Client: What are we starting from, and how does it sit on the target?

The target is the plasmid stabilization system protein ParE from Acetobacteraceae: MRLVWAPTAIRHLREAGGFIAQDNPDAADALIARIAETADSLALFPTSGRAAADGRRILSVPRTPFRLVYQLEGGIILILAVWHGARAWPFDPR

The starting nanobody is: DVQLVESGGGLVHPGGSLRLSCAASGRTASIMQTGWFRQAPGKDREFVAAITRRGGSTYYADSVQGRFTISRDNDKNSVYLQMNSLKPEDTAVYYCAAGLVATADFDTDIFDYWGRGTQVTVSS

Predicted starting complex, target first:
Amino acid sequence: MRLVWAPTAIRHLREAGGFIAQDNPDAADALIARIAETADSLALFPTSGRAAADGRRILSVPRTPFRLVYQLEGGIILILAVWHGARAWPFDPR
Amino acid sequence: DVQLVESGGGLVHPGGSLRLSCAASGRTASIMQTGWFRQAPGKDREFVAAITRRGGSTYYADSVQGRFTISRDNDKNSVYLQMNSLKPEDTAVYYCAAGLVATADFDTDIFDYWGRGTQVTVSS
Repeated sequence: MRLVWAPTAIRHLREAGGFIAQDNPDAADALIARIAETADSLALFPTSGRAAADGRRILSVPRTPFRLVYQLEGGIILILAVWHGARAWPFDPR
Repeated sequence: DVQLVESGGGLVHPGGSLRLSCAASGRTASIMQTGWFRQAPGKDREFVAAITRRGGSTYYADSVQGRFTISRDNDKNSVYLQMNSLKPEDTAVYYCAAGLVATADFDTDIFDYWGRGTQVTVSS
């Protein structure tokens, strides 16, 4: 399947890395890489995330508080969001 | 931060070849995809080719498929574009770009870092 990142998800990744980079640039690099590598694994294992509402799936990023929100559509894996598990924000940005 | 420096541009006759290099330095560990874009005078910047860090998957614009080859050397933090069978329409400034994600959508917005560009001129 083909992996595509929505613009919103890329912004979330940049924000997650940017927040940490102020105090620990090496940790920010490691976080970004782990999130991106976890997303890449979906090309081989597209159903590894748990099913959620509205055809969305959620995959936890190992050893981080972050989760990937994604969909499977027409041979495409669409990464919709990178979300911190402790945040109360809605998963469905308009 | 990440810095990208392109080299290998120049003047070549139609049918000739050039090899572009993109050397990355700085905090490169989070880069998951590197690519080449080009911009001819009066035109928008367009995708040429990309290569992923994981798995080494390669992507090409239709206009260069079969003539250009992207490759990378992880030890040197470098990505190369071998350009064969060059045509006058390949004349452009070529930009190296690097992104934090590997994605099959090559909009310029998905790339976080950009080089200054190297000129390629294909002329009789």

Consultant: These structures and outcomes all come from computation, not from experiment. Numbering runs sequentially along each chain, rather than by an antibody scheme.

The binder's CDR1 lies along a target helix, touching residues from P25 to E37, and R54 in CDR2 meets that helix at E37 and D40. CDR3 hydrogen-bonds to the backbone of a target strand at L3 and W5, packs against W5, I10 and I32, and forms a salt bridge with R14. This design is our first reference.

Client: The first step is G55F in CDR2, where the glycine has no lasting contact with the target. What happens?

Consultant: Predicted affinity rises, and this becomes the reference. F55 packs against the target's D40 and L44, probably covering helix surface that glycine, with no side chain, leaves bare.

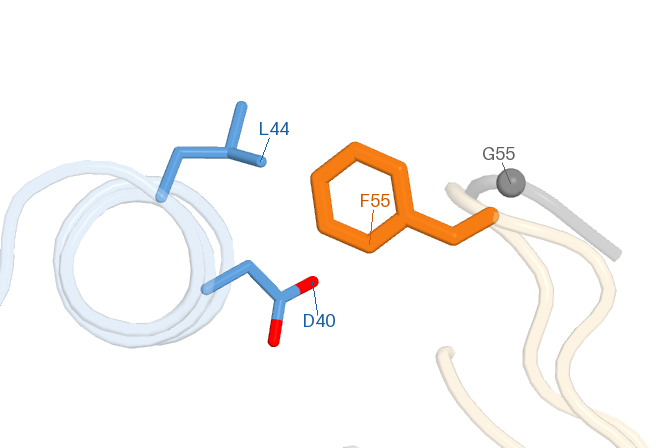
G55F beside the target's D40 and L44, with the old side chain gray, the new one orange and target residues blue. Each close-up shows one of several predicted models, with close polar atoms joined by dashes; the text counts only contacts that most of the models share.

Client: What about F55K with A104L? F55 rests on the target's D40 and L44, and A104 in CDR3 shares a backbone hydrogen bond with its L3.

Consultant: Computed binding goes down sharply, and the nanobody has no reliable placement. Lysine may suit the leucine surface poorly, or L104 may crowd the strand, but this step cannot separate the two.

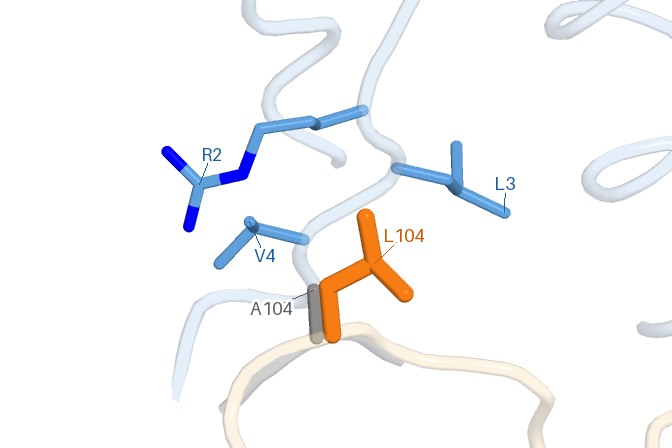
A104L with the target's R2, L3 and V4.

Client: Next come R27H and D112Y. R27 in CDR1 touches the target's P25 and forms salt bridges with D26 and D29, while D112 in CDR3 forms one with R14.

Consultant: The pair is expected to reduce affinity greatly, and no dependable pose emerges. Removing complementary charges from two loops is a plausible cause, though each edit's share is unknown.

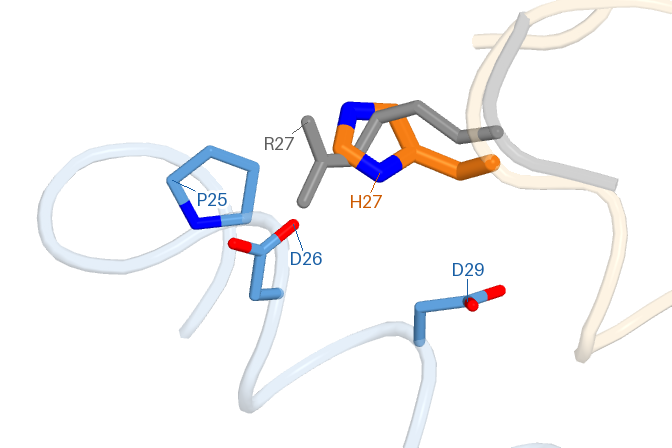
R27H with the target's P25, D26 and D29.

Client: And R27L with M32K? R27 has those same contacts, and the binder's M32 lies against the target's A33, A36 and E37.

Consultant: That combination is computed to be strongly unfavorable, with the binding position left uncertain. Leucine cannot form salt bridges, and lysine brings a charge toward two alanines. Either could be responsible.

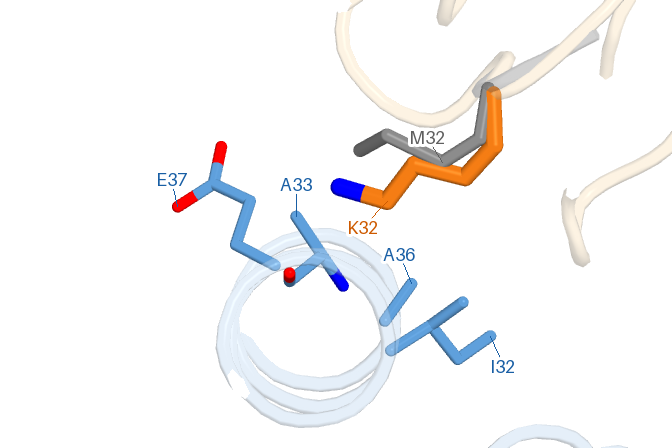
M32K, laid onto the earlier design's pose, with the target's I32, A33, A36 and E37.

Client: D107 in CDR3 makes no consistent contact with the target. What does D107E do?

Consultant: Predicted affinity is essentially unchanged, so the reference keeps D107. Glutamate has the same charge and also stays clear of the target, which probably explains the indifference.

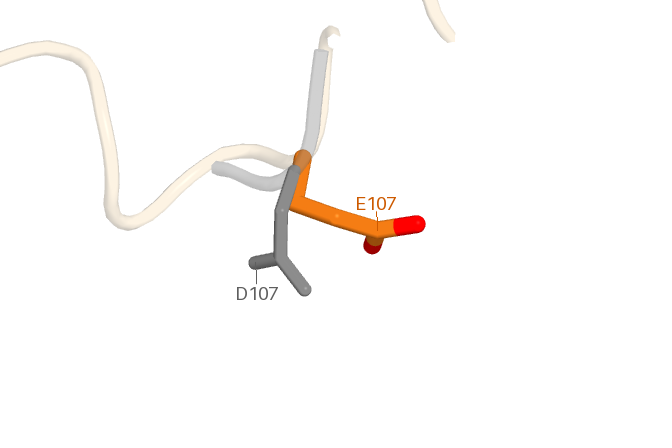
D107E, with no target residue near enough to draw.

Client: How does F55I fare, replacing the ring that sits on the target's D40 and L44?

Consultant: It is predicted to diminish binding. I55 touches D40 but misses L44, and the binder's R54 stops packing on D40. Being hydrophobic seems insufficient here, as isoleucine lacks the ring's reach.

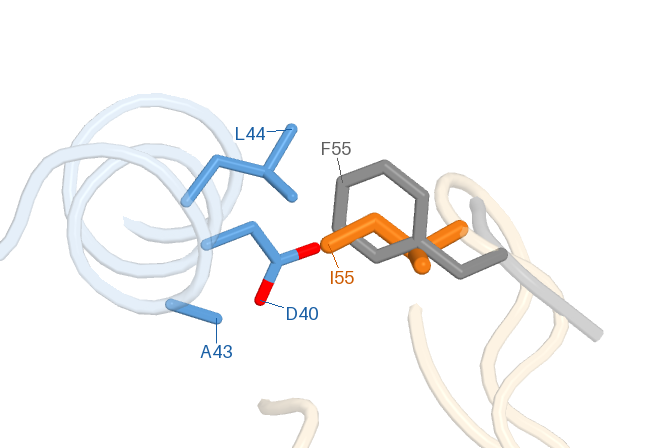
F55I with the target's D40, A43 and L44.

Client: What about D112S, at the aspartate that pairs with the target's R14?

Consultant: Computed binding goes down. S112 still hydrogen-bonds to R14, but a neutral hydroxyl cannot make a salt bridge, which suggests the negative charge itself matters.

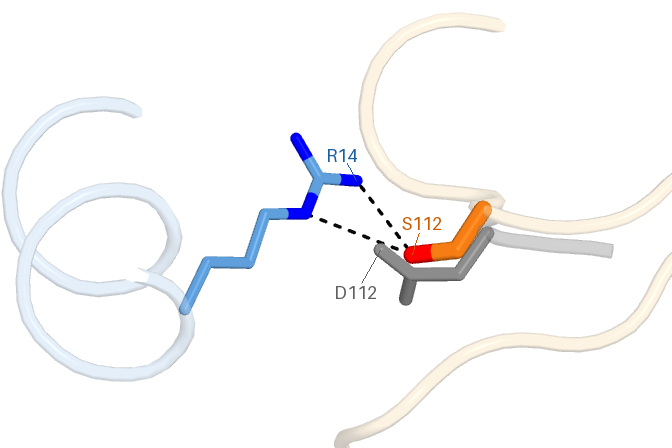
D112S with the target's R14.

Client: I110 in CDR3 packs on the target's I10 and has a backbone hydrogen bond to R14. What comes of I110E?

Consultant: Predicted affinity falls steeply. E110 only grazes I10 and R14, and the binder's R54 loses its packing on D40. A nearby arginine might seem to invite an acid, but this side chain faces a nonpolar residue, where a carboxylate is probably costly.

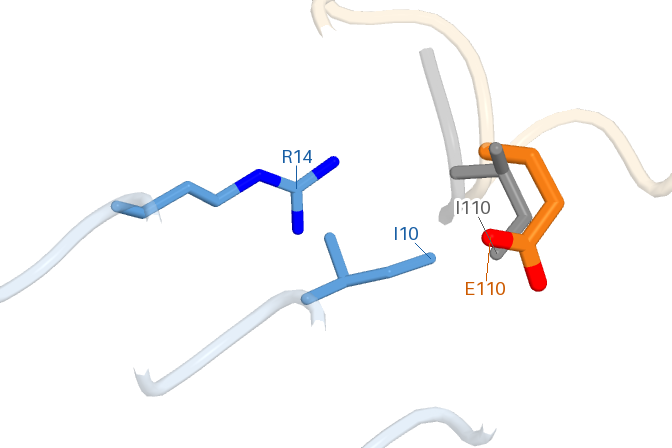
I110E with the target's I10 and R14.

Client: Then there is Q33M in CDR1. The glutamine has no regular partner on the target.

Consultant: This edit is expected to enhance affinity, and it joins F55 in the reference. M33 has no regular partner either, and the binder's I110 even stops packing on the target's I10. The contacts do not explain the gain.

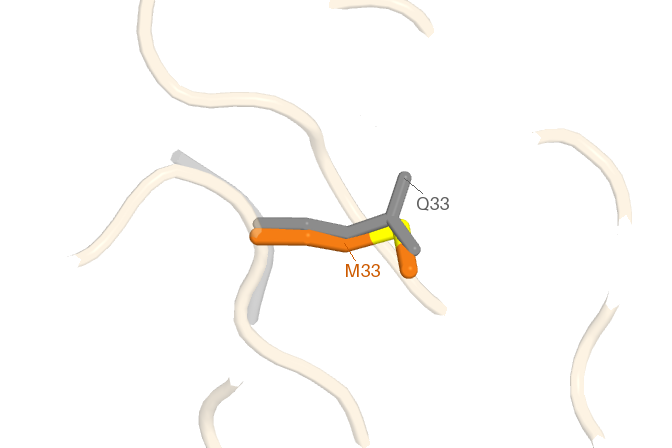
Q33M, with no target residue within drawing range.

Client: What about T103F with I110W, both in CDR3? T103 packs on the target's W5 and hydrogen-bonds to its backbone, while I110 now only brushes I10 and R14.

Consultant: Together they are predicted to diminish binding severely, leaving no trustworthy pose. Two large aromatics may overfill the space, and phenylalanine lacks threonine's hydroxyl. Neither edit can be singled out.

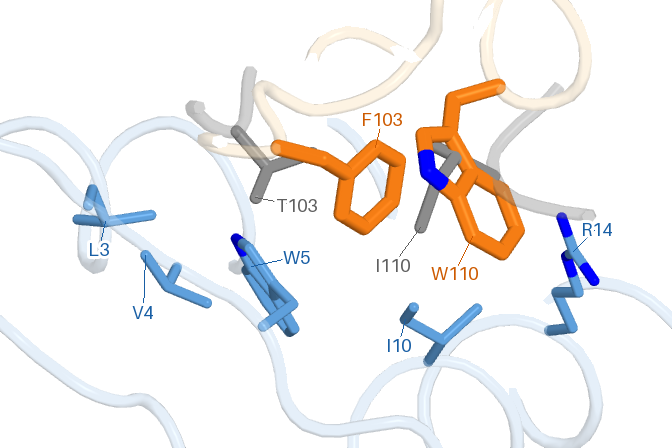
T103F and I110W with the target's L3, V4, W5, I10 and R14.

Client: S30 in CDR1 sits against the target's D29 and I32. How does S30D do?

Consultant: Computed binding goes down a long way, and the complex has no well-defined arrangement. The likely reason is that the new negative charge is repelled by D29 and poorly accommodated beside the nonpolar I32.

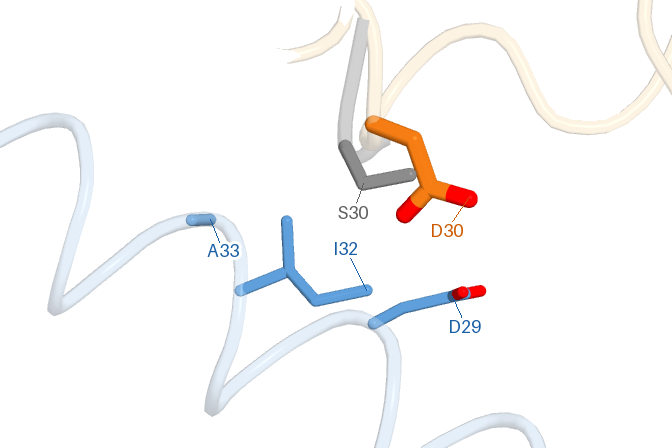
S30D with the target's D29, I32 and A33.

Client: And L100I in CDR3, where the leucine packs on the target's I32?

Consultant: Predicted affinity rises, so I100 enters the reference. It keeps I32 and adds L13 and R14, spanning two target helices. The binder's A29 and S30 also gain hydrogen bonds to the target's D29, although R27 gives up its salt bridge to that residue. Branching closer to the backbone appears to fit better, perhaps letting CDR1 settle too.

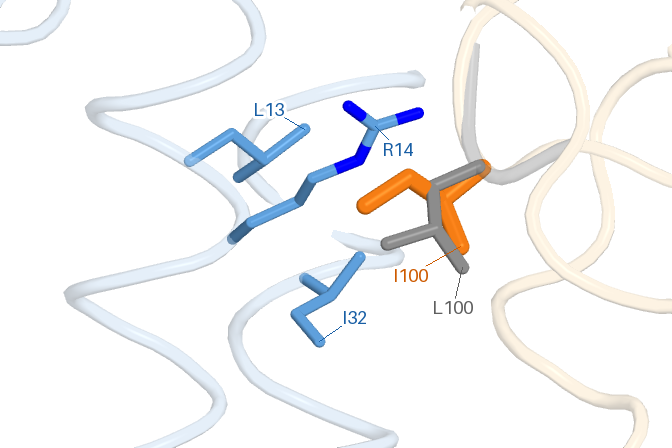
L100I with the target's L13, R14 and I32.

Client: What does A104V do alone? The alanine touches the target's R2 and bonds backbone to backbone with L3.

Consultant: Computed binding stays about level, and the edit is not kept at this step. V104 retains the L3 bond without the R2 contact. A bond between backbones can plausibly tolerate either small side chain.

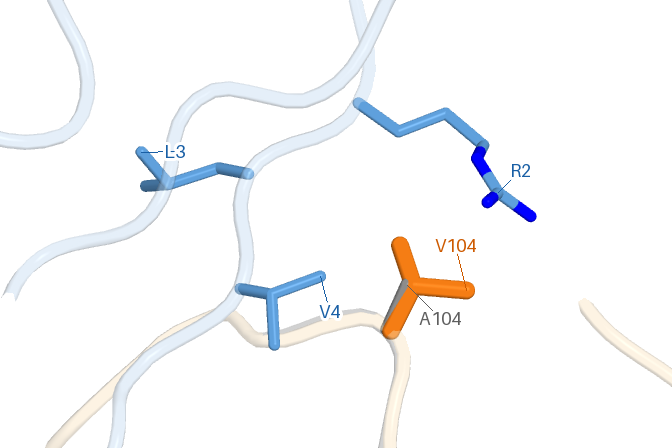
A104V with the target's R2, L3 and V4.

Client: Next is V101L in CDR3. The valine nestles against the target's W5 and I10.

Consultant: It is computed to be highly unfavorable. L101 keeps both contacts and adds the target's L13, while F55 picks up S41, but the hydrogen bonds from the binder's A29 and S30 to D29 disappear. The longer side chain may shift the nanobody enough to disturb CDR1, so extra contacts need not mean a better fit.

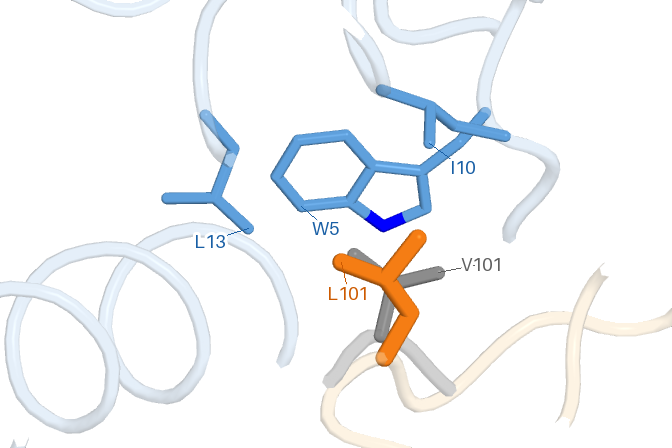
V101L with the target's W5, I10 and L13.

Client: What about A104V together with I110V? A104 has its contacts with the target's R2 and L3, and I110 has a backbone hydrogen bond to R14.

Consultant: The pair is predicted to boost binding, and both edits go into the reference. The two backbone bonds persist, S30 gains packing on the target's A33, and F55 on A43. Since A104V alone made little difference, I110V probably supplies the gain, by itself or in concert with V104. Its smaller side chain may let the loops seat more closely.

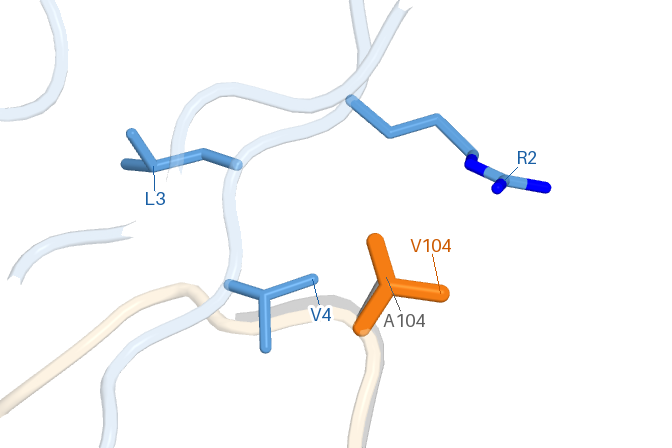
A104V with the target's R2, L3 and V4.

Client: F55 now covers the target's D40, A43 and L44. What is the effect of F55D?

Consultant: It is expected to reduce affinity. D55 holds no stable contact, probably because it is short and shares D40's charge. The binder's R54 and V110 gain packing on D40 and I10, respectively, but lose their hydrogen bonds to E37 and R14.

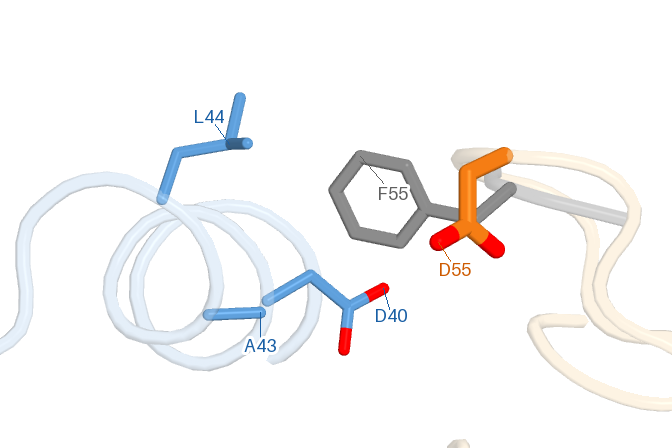
F55D with the target's D40, A43 and L44.

Client: And I100V, where the isoleucine touches the target's L13, R14 and I32?

Consultant: Predicted affinity falls. V100 reaches only I32. Valine branches like isoleucine but is a carbon shorter, so this site seems to need the length as well as the shape.

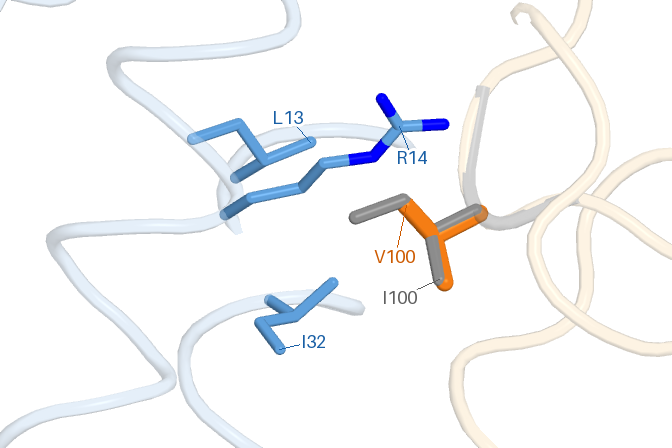
I100V with the target's L13, R14 and I32.

Client: Which design comes out best overall?

Consultant: The one carrying Q33M, G55F, L100I, A104V and I110V. Its modelled interface is confident, and its predicted affinity is far above that of the starting design.

Its sequence is: DVQLVESGGGLVHPGGSLRLSCAASGRTASIMMTGWFRQAPGKDREFVAAITRRFGSTYYADSVQGRFTISRDNDKNSVYLQMNSLKPEDTAVYYCAAGIVATVDFDTDVFDYWGRGTQVTVSS

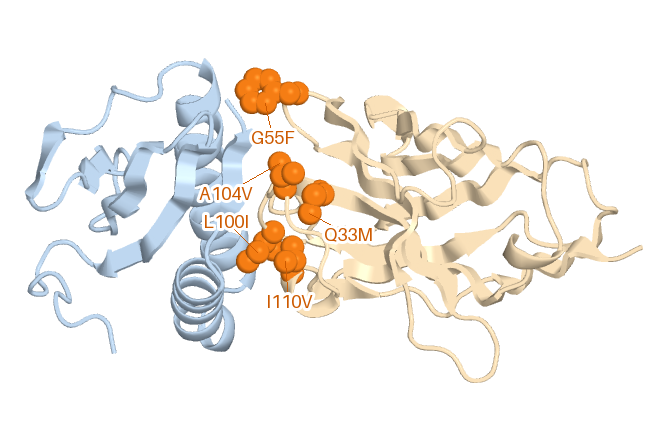
The whole final complex, with the target pale blue, the binder pale orange and side chains that differ from the start as orange spheres.

Client: So what does this target want from a binder?

Consultant: The predictions favor closely fitted nonpolar side chains with complementary charges around them. That means isoleucine at binder position 100 to span the target's L13, R14 and I32, valine at 101 against W5 and I10, and phenylalanine at 55 over D40, A43 and L44. They also favor aspartate at 112 opposite R14, and a small, neutral serine at 30 to hydrogen-bond with D29. Valine suits 110, at least alongside V104, and methionine is preferred at 33 for reasons the contacts do not reveal.

The binder's R27 pairs with the target's D26, M32 covers A33, A36 and E37, and T103 bonds to W5. These seem worth keeping, though each was changed only alongside another edit. Also in the modelled interface, R54 hydrogen-bonds to E37, and the backbone at binder positions 104, 109 and 110 holds L3 and R14.

The predictions argue against acids at 30, 55 and 110, losing the charge at 112, isoleucine at 55, shortening 100 or lengthening 101. On this target, a single carbon can separate a favorable computed fit from an unfavorable one.